Client: The target is a bacterial BrnT family toxin: MKIECNPAKDKINQKKHGISLAAAAGMDWSRATIIQDERYDYGEDRYWVVDYIDNGKRLYILACTMQGQIIRAISLRKANKREVKRYGKQD

The starting antibody Fv, numbered sequentially along each chain, is: VH: QVQLQESGGDLVKPGGSLRLSCAASGFELKFAEMNWVRQAPGKGLEWLSSINTNGRTINYADSVKGRFTISRDNAKNSLYLQMNSLRAEDTAVYYCARDYQTYLDTYALKYWGQGTLVTVSS VL: QSALTQPPSASGSPGQSVTISCTGTSSDVENLEDASWYQQHPGKAPKLMIYEVSKRPSGVPDRFSGSKSGNTASLTVSGLQAEDEADYFCSSVGSNNALVFGGGTKLTVL

Predicted complex (target, then binder):
Amino acid sequence: MKIECNPAKDKINQKKHGISLAAAAGMDWSRATIIQDERYDYGEDRYWVVDYIDNGKRLYILACTMQGQIIRAISLRKANKREVKRYGKQD
Amino acid sequence: QVQLQESGGDLVKPGGSLRLSCAASGFELKFAEMNWVRQAPGKGLEWLSSINTNGRTINYADSVKGRFTISRDNAKNSLYLQMNSLRAEDTAVYYCARDYQTYLDTYALKYWGQGTLVTVSS
Amino acid sequence: QSALTQPPSASGSPGQSVTISCTGTSSDVENLEDASWYQQHPGKAPKLMIYEVSKRPSGVPDRFSGSKSGNTASLTVSGLQAEDEADYFCSSVGSNNALVFGGGTKLTVL
């Protein structure tokens, strides 16, 4: 899988969420939870990817599109409390 | 057009086993969280089990834990429920259902099959 | 016995409004922030009418509305029509990420 980031969207994401879209490469794509996003008719298929980054302690949510083996990152943010309860590791 | 079709409902004796299937079309199952729900004749809905998109997170209702096993085969676009040690109270219509994925913390079932009848009787 | 309590029946005349309640009765159902409502006609699968307390899926008429106060969720059906005669179930997530359904309310349109 190859991650593509629009530079303008990356700057917005860093300003809004304090993290670069490129950090999504640190997710474990072999185990990440990938869920289809049905909020709107986007005219394209959109997904959430839920995982930790670089064996870190914080769960992240990546919004993206997928076309073949290319992932186009849209936004990357920390998971909220309810999302952590549902998708976080329970050790 | 999202569609779910259950199959495998049958008449079975107490203590027996049965395997239900749910064929999905109109979406890729590997991107959907799936559930089994049953309804005894003339009774309400009872959630039984859920399975996340990659099969790593599975939950069961206490009433079926240890007897029922949910599984998925994403390559075949199919969901399964293996039912063992069946009892008369397991008599119900069994539905497969897909979560409505509008928010990651939504617990709502938007898409349902038409159900398959399981009867447990001597 | 369900952790979500609904009245077993409700009724109204065409054009009127009816409200069906759903009350959390145990600590297993926290605060109903995820409350959903399903309509079921005889012999049919349930249909999602309301999710996240008050949101409607596409295709559900706006005469169906949802709300909550404390640990009680409510479904209101305004402008009652004959086809609204059905069973209605609330649901909410419990502890351990298990989904819980209420016992159901049979709505009769007089």
């Amino acid at each position: 899988m190859k991650i593509e980031c629009n530079p303008a969207k990356d700057k917005i994401n860093q300003k809004k969420h304090g993290i670069s879209l490129a950090a999504a490469a640190g997710m474990d794509w072999s185990r990440a939870t990938i869920i289809q996003d049905e909020r709107y008719d986007y005219g394209e298929d959109r997904y959430w990817v839920v995982d930790y980054i670089d064996n870190g302690k914080r769960l992240y949510i990546l919004a993206c599109t997928m076309q073949g083996q290319i992932i186009r990152a849209i936004s990357l943010r920390k998971a909220n409390k309810r999302e952590v309860k549902r998708y976080g590791k329970q050790d | 057009q999202v569609q779910l079709q259950e199959s495998g409902g049958d008449l079975v004796k107490p203590g027996g086993s049965l395997r239900l299937s749910c064929a999905a079309s109109g979406f890729e199952l590997k991107f959907a969280e799936m559930n089994w729900v049953r309804q005894a004749p003339g009774k309400g809905l009872e959630w039984l089990s859920s399975i996340n998109t990659n099969g790593r997170t599975i939950n069961y209702a206490d009433s079926v834990k240890g007897r029922f096993t949910i599984s998925r085969d994403n390559a075949k676009n199919s969901l399964y429920l293996q039912m063992n040690s069946l009892r008369a109270e397991d008599t119900a219509v069994y539905y497969c259902a897909r979560d409505y994925q509008t928010y990651l913390d939504t617990y709502a079932l938007k898409y349902w099959g038409q159900g398959t009848l399981v009867t447990v009787s001597s | 016995q369900s952790a979500l309590t609904q009245p077993p029946s409700a009724s109204g005349s065409p054009g009127q409004s009816v409200t069906i309640s759903c009350t959390g009765t145990s600590s297993d159902v926290e605060n109903l922030e995820d409350a959903s409502w399903y309509q079921q006609h005889p012999g049919k699968a349930p249909k999602l009418m309301i999710y996240e307390v008050s949101k409607r899926p596409s295709g559900v008429p706006d005469r169906f509305s949802g709300s909550k106060s404390g640990n009680t969720a409510s479904l209101t059906v305004s402008g009652l029509q004959a086809e609204d005669e059905a069973d209605y179930f609330c649901s909410s997530v419990g502890s351990n990420n298990a989904l819980v359904f209420g016992g159901g309310t049979k709505l009769t349109v007089l």

Consultant: None of these designs has been made or tested, so all structures and binding effects are predictions.

Client: What does VH T102Y+T106E do?

Consultant: VH T102 rests against target R39, and the VH T106 backbone hydrogen-bonds to target R86. Predicted affinity falls sharply, so the starting design remains the baseline. The candidate cannot be placed reliably on the target, leaving no contacts to explain the drop.

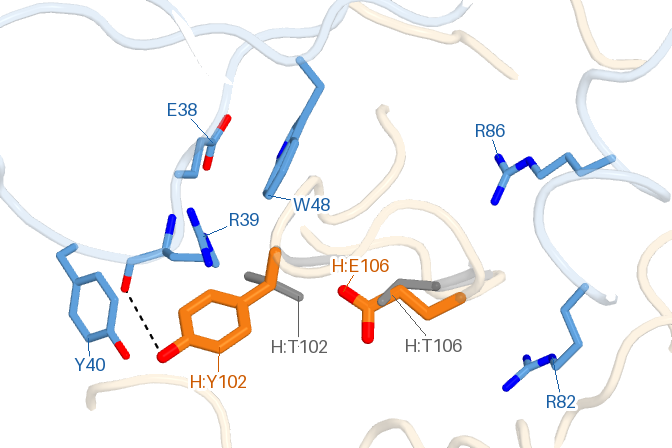
VH T102Y+T106E is shown near target R39 and R86, with old side chains gray, new ones orange and target residues blue. Throughout, dashed lines are the polar contacts of just the one model drawn; some don't hold up in repeat predictions, and the text doesn't count them.

Client: How about VH D105T?

Consultant: VH D105 meets target R82 through a salt bridge, packing and a backbone hydrogen bond. The substitution is predicted to strengthen binding greatly and enters the baseline. Threonine trades the salt bridge for a hydrogen bond and also touches target E83. A neutral side chain probably suits these adjacent opposite charges better than aspartate, which E83 could repel.

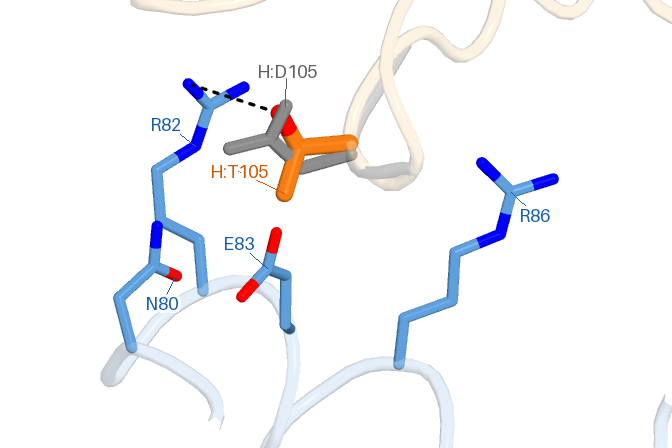
VH D105T is shown with target N80, R82, E83 and R86.

Client: And VH N54S+D99T?

Consultant: VH N54 hydrogen-bonds to the backbone of target R31, while VH D99 forms a salt bridge with target R86. This candidate underperforms in silico and is set aside. Both interactions vanish, and VH E33 loses its hold on target Y87. The new residues only graze the target, apparently offering little in return.

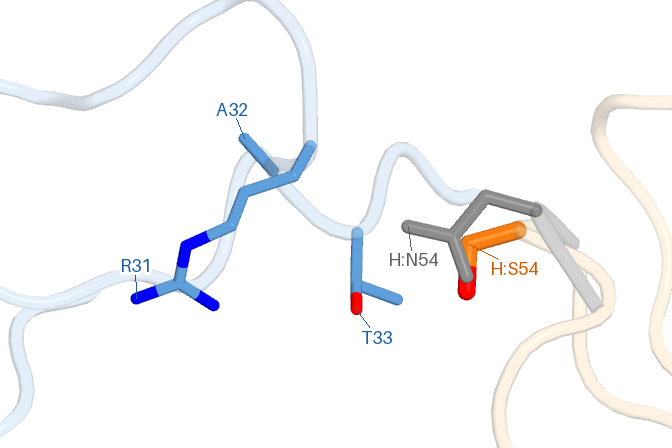
VH N54S is shown beside target R31, A32 and T33.

Client: What happens with VH D99F+T102K?

Consultant: VH D99 pairs with target R86, and VH T102 touches target R39. Predicted affinity rises, and both substitutions join the baseline. Lysine adds a hydrogen bond to the R39 backbone, whereas phenylalanine only brushes target E38 and R86. The R86 salt bridge goes, as does one between VL E52 and target R82. The new bond may help, but neither substitution can be credited alone.

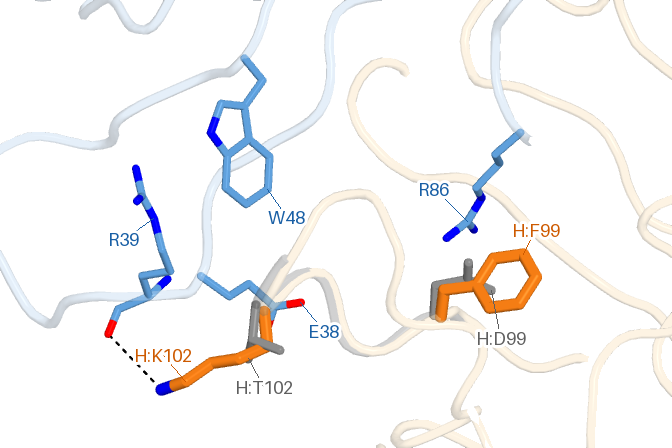
VH D99F+T102K appears with target E38, R39, W48 and R86.

Client: What about VH L104V+Y107F?

Consultant: VH L104 sits in a largely hydrophobic pocket of target I35, W48, V50, I61, E83 and Y87, and VH Y107 lies against target R86. The pair is expected to hurt, so the baseline stands. Phenylalanine keeps the R86 contact, but valine no longer reaches I35 or V50, suggesting an underfilled pocket.

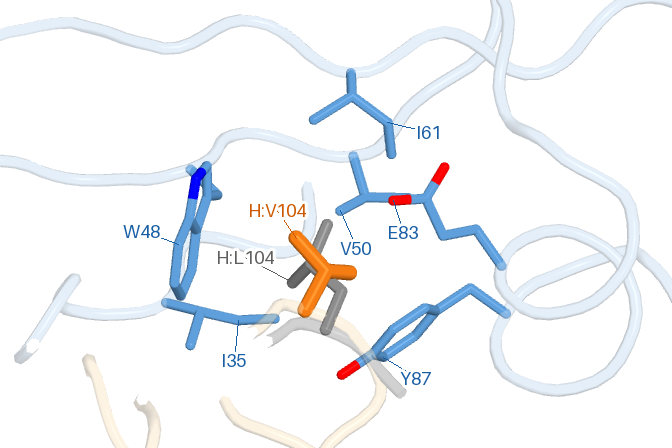
VH L104V is shown among target I35, W48, V50, I61 and Y87.

Client: How does VH T53D+T106K fare?

Consultant: VH T53 touches target I34 and hydrogen-bonds to its backbone; the VH T106 backbone bonds to target R86. This candidate is predicted to weaken binding severely and is dropped. Aspartate retains the I34 bond, but the R86 bond from VH position 106 is lost and lysine lands near target R82. Repulsion between these positive charges is a plausible cause, as is placing aspartate against nonpolar target I34 and I35.

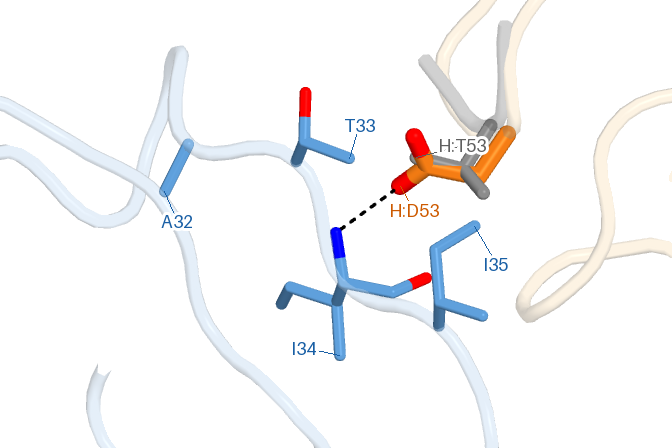
VH T53D is shown beside target T33, I34 and I35.

Client: And VH Q101N+Y107W?

Consultant: VH Q101 contacts target I35 and E38, with hydrogen bonds to E38 and the target Q36 backbone. VH Y107 leans on target R86. Predicted affinity is about unchanged, and the baseline stays. Both replacements reproduce these contacts, which may explain the tolerance. Elsewhere, VH T53 lets go of target I34 while VL N97 gains a bond to the R86 backbone.

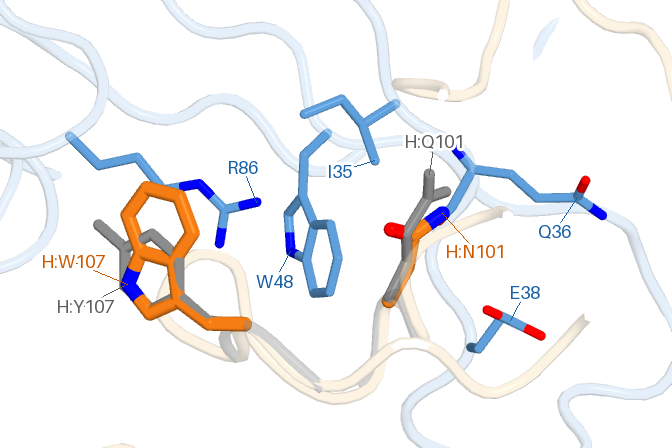
VH Q101N+Y107W appears with target I35, Q36, E38 and R86.

Client: What does VH Y103S + VL G94L do?

Consultant: VH Y103 only skims target W48, and VL G94 hardly reaches target K85. The combination is predicted to boost binding and becomes the baseline. Serine remains marginal, but the VL L94 backbone and VL N97 now hydrogen-bond to K85, and VH K102 gains a bond to the target E38 backbone. The loops may settle more favorably, though either substitution could be responsible.

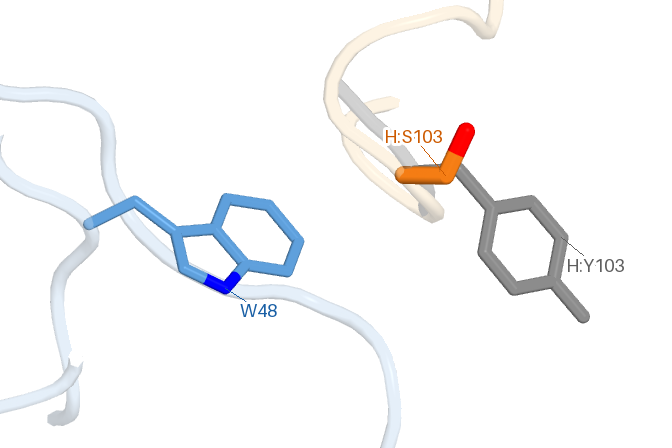
VH Y103S is shown next to target W48.

Client: How about VH F31N + VL L94F?

Consultant: VH F31 nestles against target I34, Q36, Y47 and M66, and the VL L94 backbone bonds to target K85. Predicted affinity falls, so neither is kept. Asparagine preserves a backbone bond with Q36 but loses I34 and M66, while VL F94 makes no lasting contact. Reduced hydrophobic packing and the lost K85 bonds probably both matter.

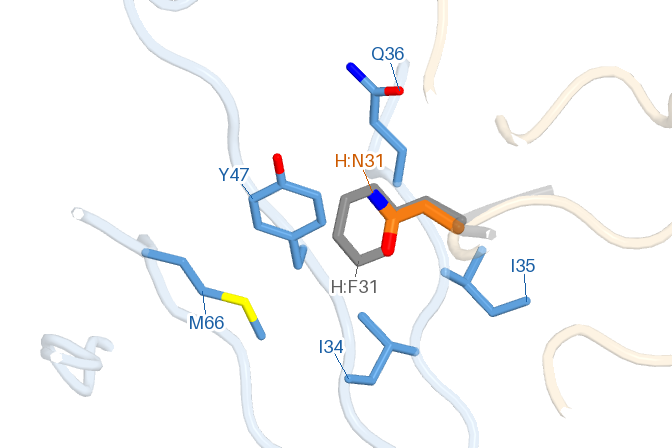
VH F31N is shown with target I34, Q36, Y47 and M66.

Client: What comes of VH R98W + VL S95I?

Consultant: VH R98 forms a salt bridge with target E38, and VL S95 grazes target K85. In silico, the candidate underperforms the baseline, which stays. Tryptophan lies against E38 without complementing its charge, and isoleucine remains peripheral, so the missing salt bridge is the likeliest cost.

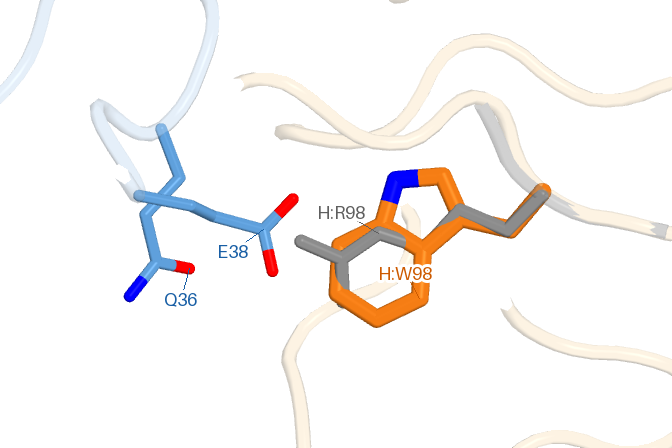
VH R98W is shown near target Q36 and E38.

Client: And VH Y100F+K102R?

Consultant: VH Y100 rests on target E38, and VH K102 hydrogen-bonds to the backbones of target E38 and R39. Expected binding stays about level, and neither is adopted. Phenylalanine keeps the packing and arginine the bonds, suggesting that the tyrosine hydroxyl is dispensable and either long, positive side chain serves.

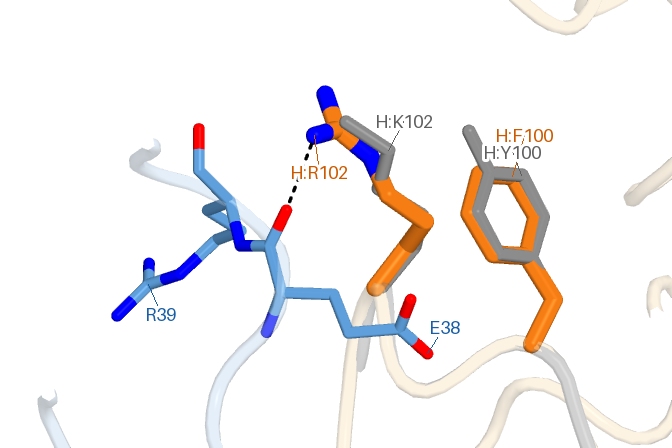
VH Y100F+K102R appears beside target E38 and R39.

Client: What about VH L104F+Y111P?

Consultant: VH L104 occupies its pocket with a backbone bond to target R86, and VH Y111 touches and hydrogen-bonds to target E38. The pair is predicted to diminish binding, so the baseline holds. Phenylalanine keeps the pocket contacts but loses that backbone bond, and proline has no stable contact. A weaker grip on E38, a shifted loop or both could be responsible.

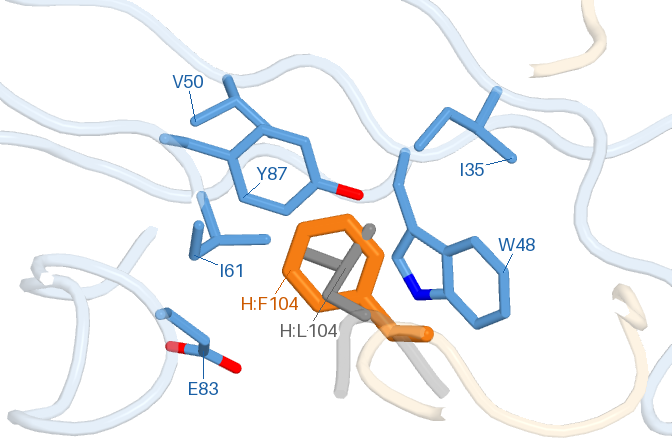
VH L104F is shown among target I35, W48, V50, I61 and Y87.

Client: How does VH Y100F+L104Y compare?

Consultant: VH Y100 contacts target E38, while VH L104 fills the pocket. Predicted affinity falls steeply, and the candidate is discarded. Phenylalanine still meets E38, but the new tyrosine loses target I35, V50 and Y87 and the backbone bond to target R86. Since VH Y100F appears tolerated alongside VH K102R, the likely problem is a bulky, hydroxyl-tipped ring in a mostly nonpolar space.

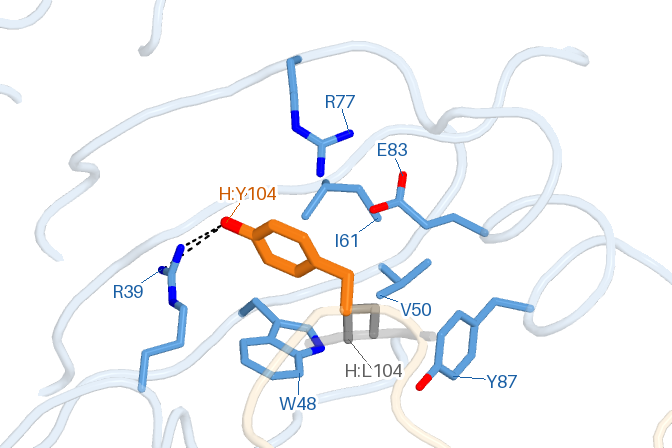
VH L104Y is shown with target W48, V50, I61, E83 and Y87.

Client: What happens with VH F99N+Q101N?

Consultant: VH F99 only brushes target E38 and R86, and VH Q101 lies along target I35, Q36 and E38. These substitutions are expected to hurt and are not carried forward. Both positions keep their contacts, so local interactions do not explain the result, although VH F31 does lose target M66.

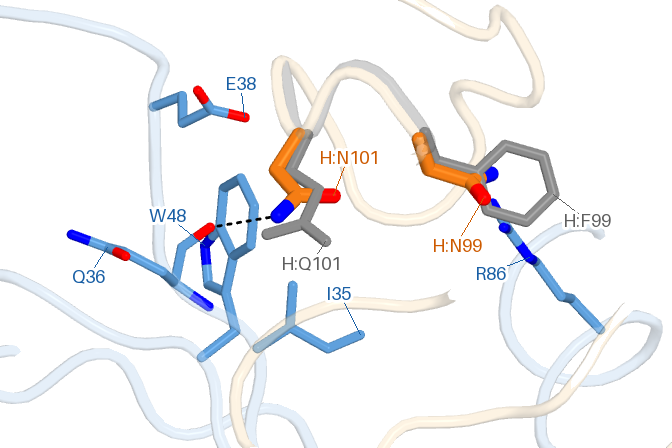
VH F99N+Q101N appears with target I35, Q36, E38 and R86.

Client: And VH R98L+Y100R?

Consultant: Both engage target E38, VH R98 by a salt bridge and VH Y100 by packing. The candidate underperforms by a wide margin in silico, leaving the baseline intact. Leucine makes no persistent contact, the new arginine scarcely reaches E38, and VH E33 loses target Y87. It seems a positive charge must be precisely placed to be useful here.

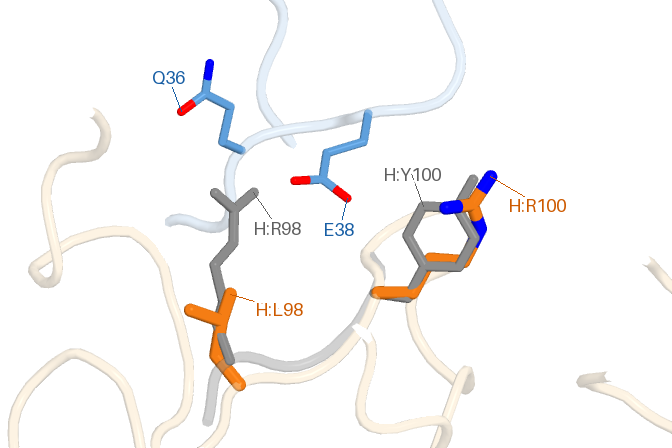
VH R98L+Y100R is shown near target Q36 and E38.

Client: What does VH T53S+Y107W do?

Consultant: VH T53 touches target I34 and bonds to its backbone, and VH Y107 rests against target R86. Little change in affinity is predicted, so the baseline is retained. Serine gives up the packing but keeps the bond, and tryptophan still meets R86, which may be enough at both positions.

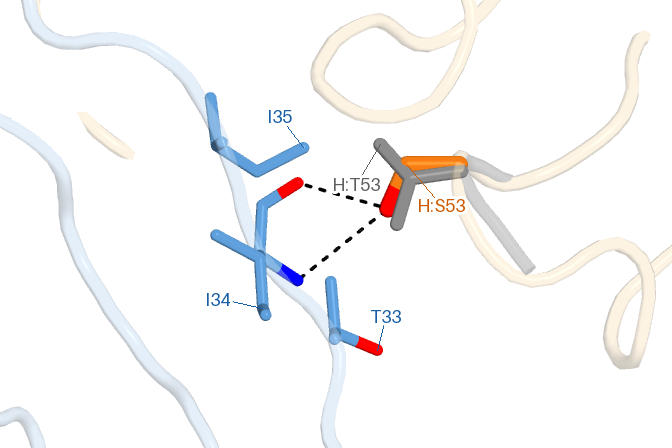
VH T53S is shown beside target T33, I34 and I35.

Client: Which design is best overall?

Consultant: The one carrying VH D99F+T102K+Y103S+D105T + VL G94L, which far outperforms the starting design in silico and has a confidently modelled interface: VH: QVQLQESGGDLVKPGGSLRLSCAASGFELKFAEMNWVRQAPGKGLEWLSSINTNGRTINYADSVKGRFTISRDNAKNSLYLQMNSLRAEDTAVYYCARFYQKSLTTYALKYWGQGTLVTVSS VL: QSALTQPPSASGSPGQSVTISCTGTSSDVENLEDASWYQQHPGKAPKLMIYEVSKRPSGVPDRFSGSKSGNTASLTVSGLQAEDEADYFCSSVLSNNALVFGGGTKLTVL

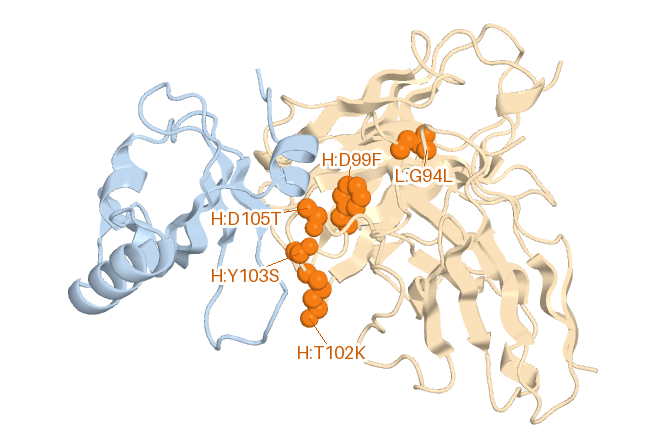
The final complex shows the target in pale blue and the binder in pale orange, with side chains that differ from the start as orange spheres.

Client: So what does this target want from a binder?

Consultant: Most substitutions come in pairs, so individual preferences are inferences. The predictions favor leucine at VH 104 for the pocket around target W48, and phenylalanine at VH 31 for the patch at target I34, Y47 and M66. They favor surrounding target E38 with the charge of VH R98, a ring at VH 100 and a hydrogen bond from VH Y111.

Along the target backbone from I34 to R39, they favor a small hydroxyl side chain at VH 53, an amide at VH 101 and lysine or arginine at VH 102. On the target helix, they favor neutral threonine at VH 105 beside R82 and E83, VH E33 and an aromatic VH 107 against R86, and hydrogen bonds from VL L94 and VL N97 to K85.

The predictions argue against shrinking or enlarging VH L104, removing the partners of target E38, or adding charge at VH 53 and VH 106. Salt bridges need judging individually: the one to E38 looks valuable, while those from VH D99 and VH D105 can be traded away as predicted affinity rises.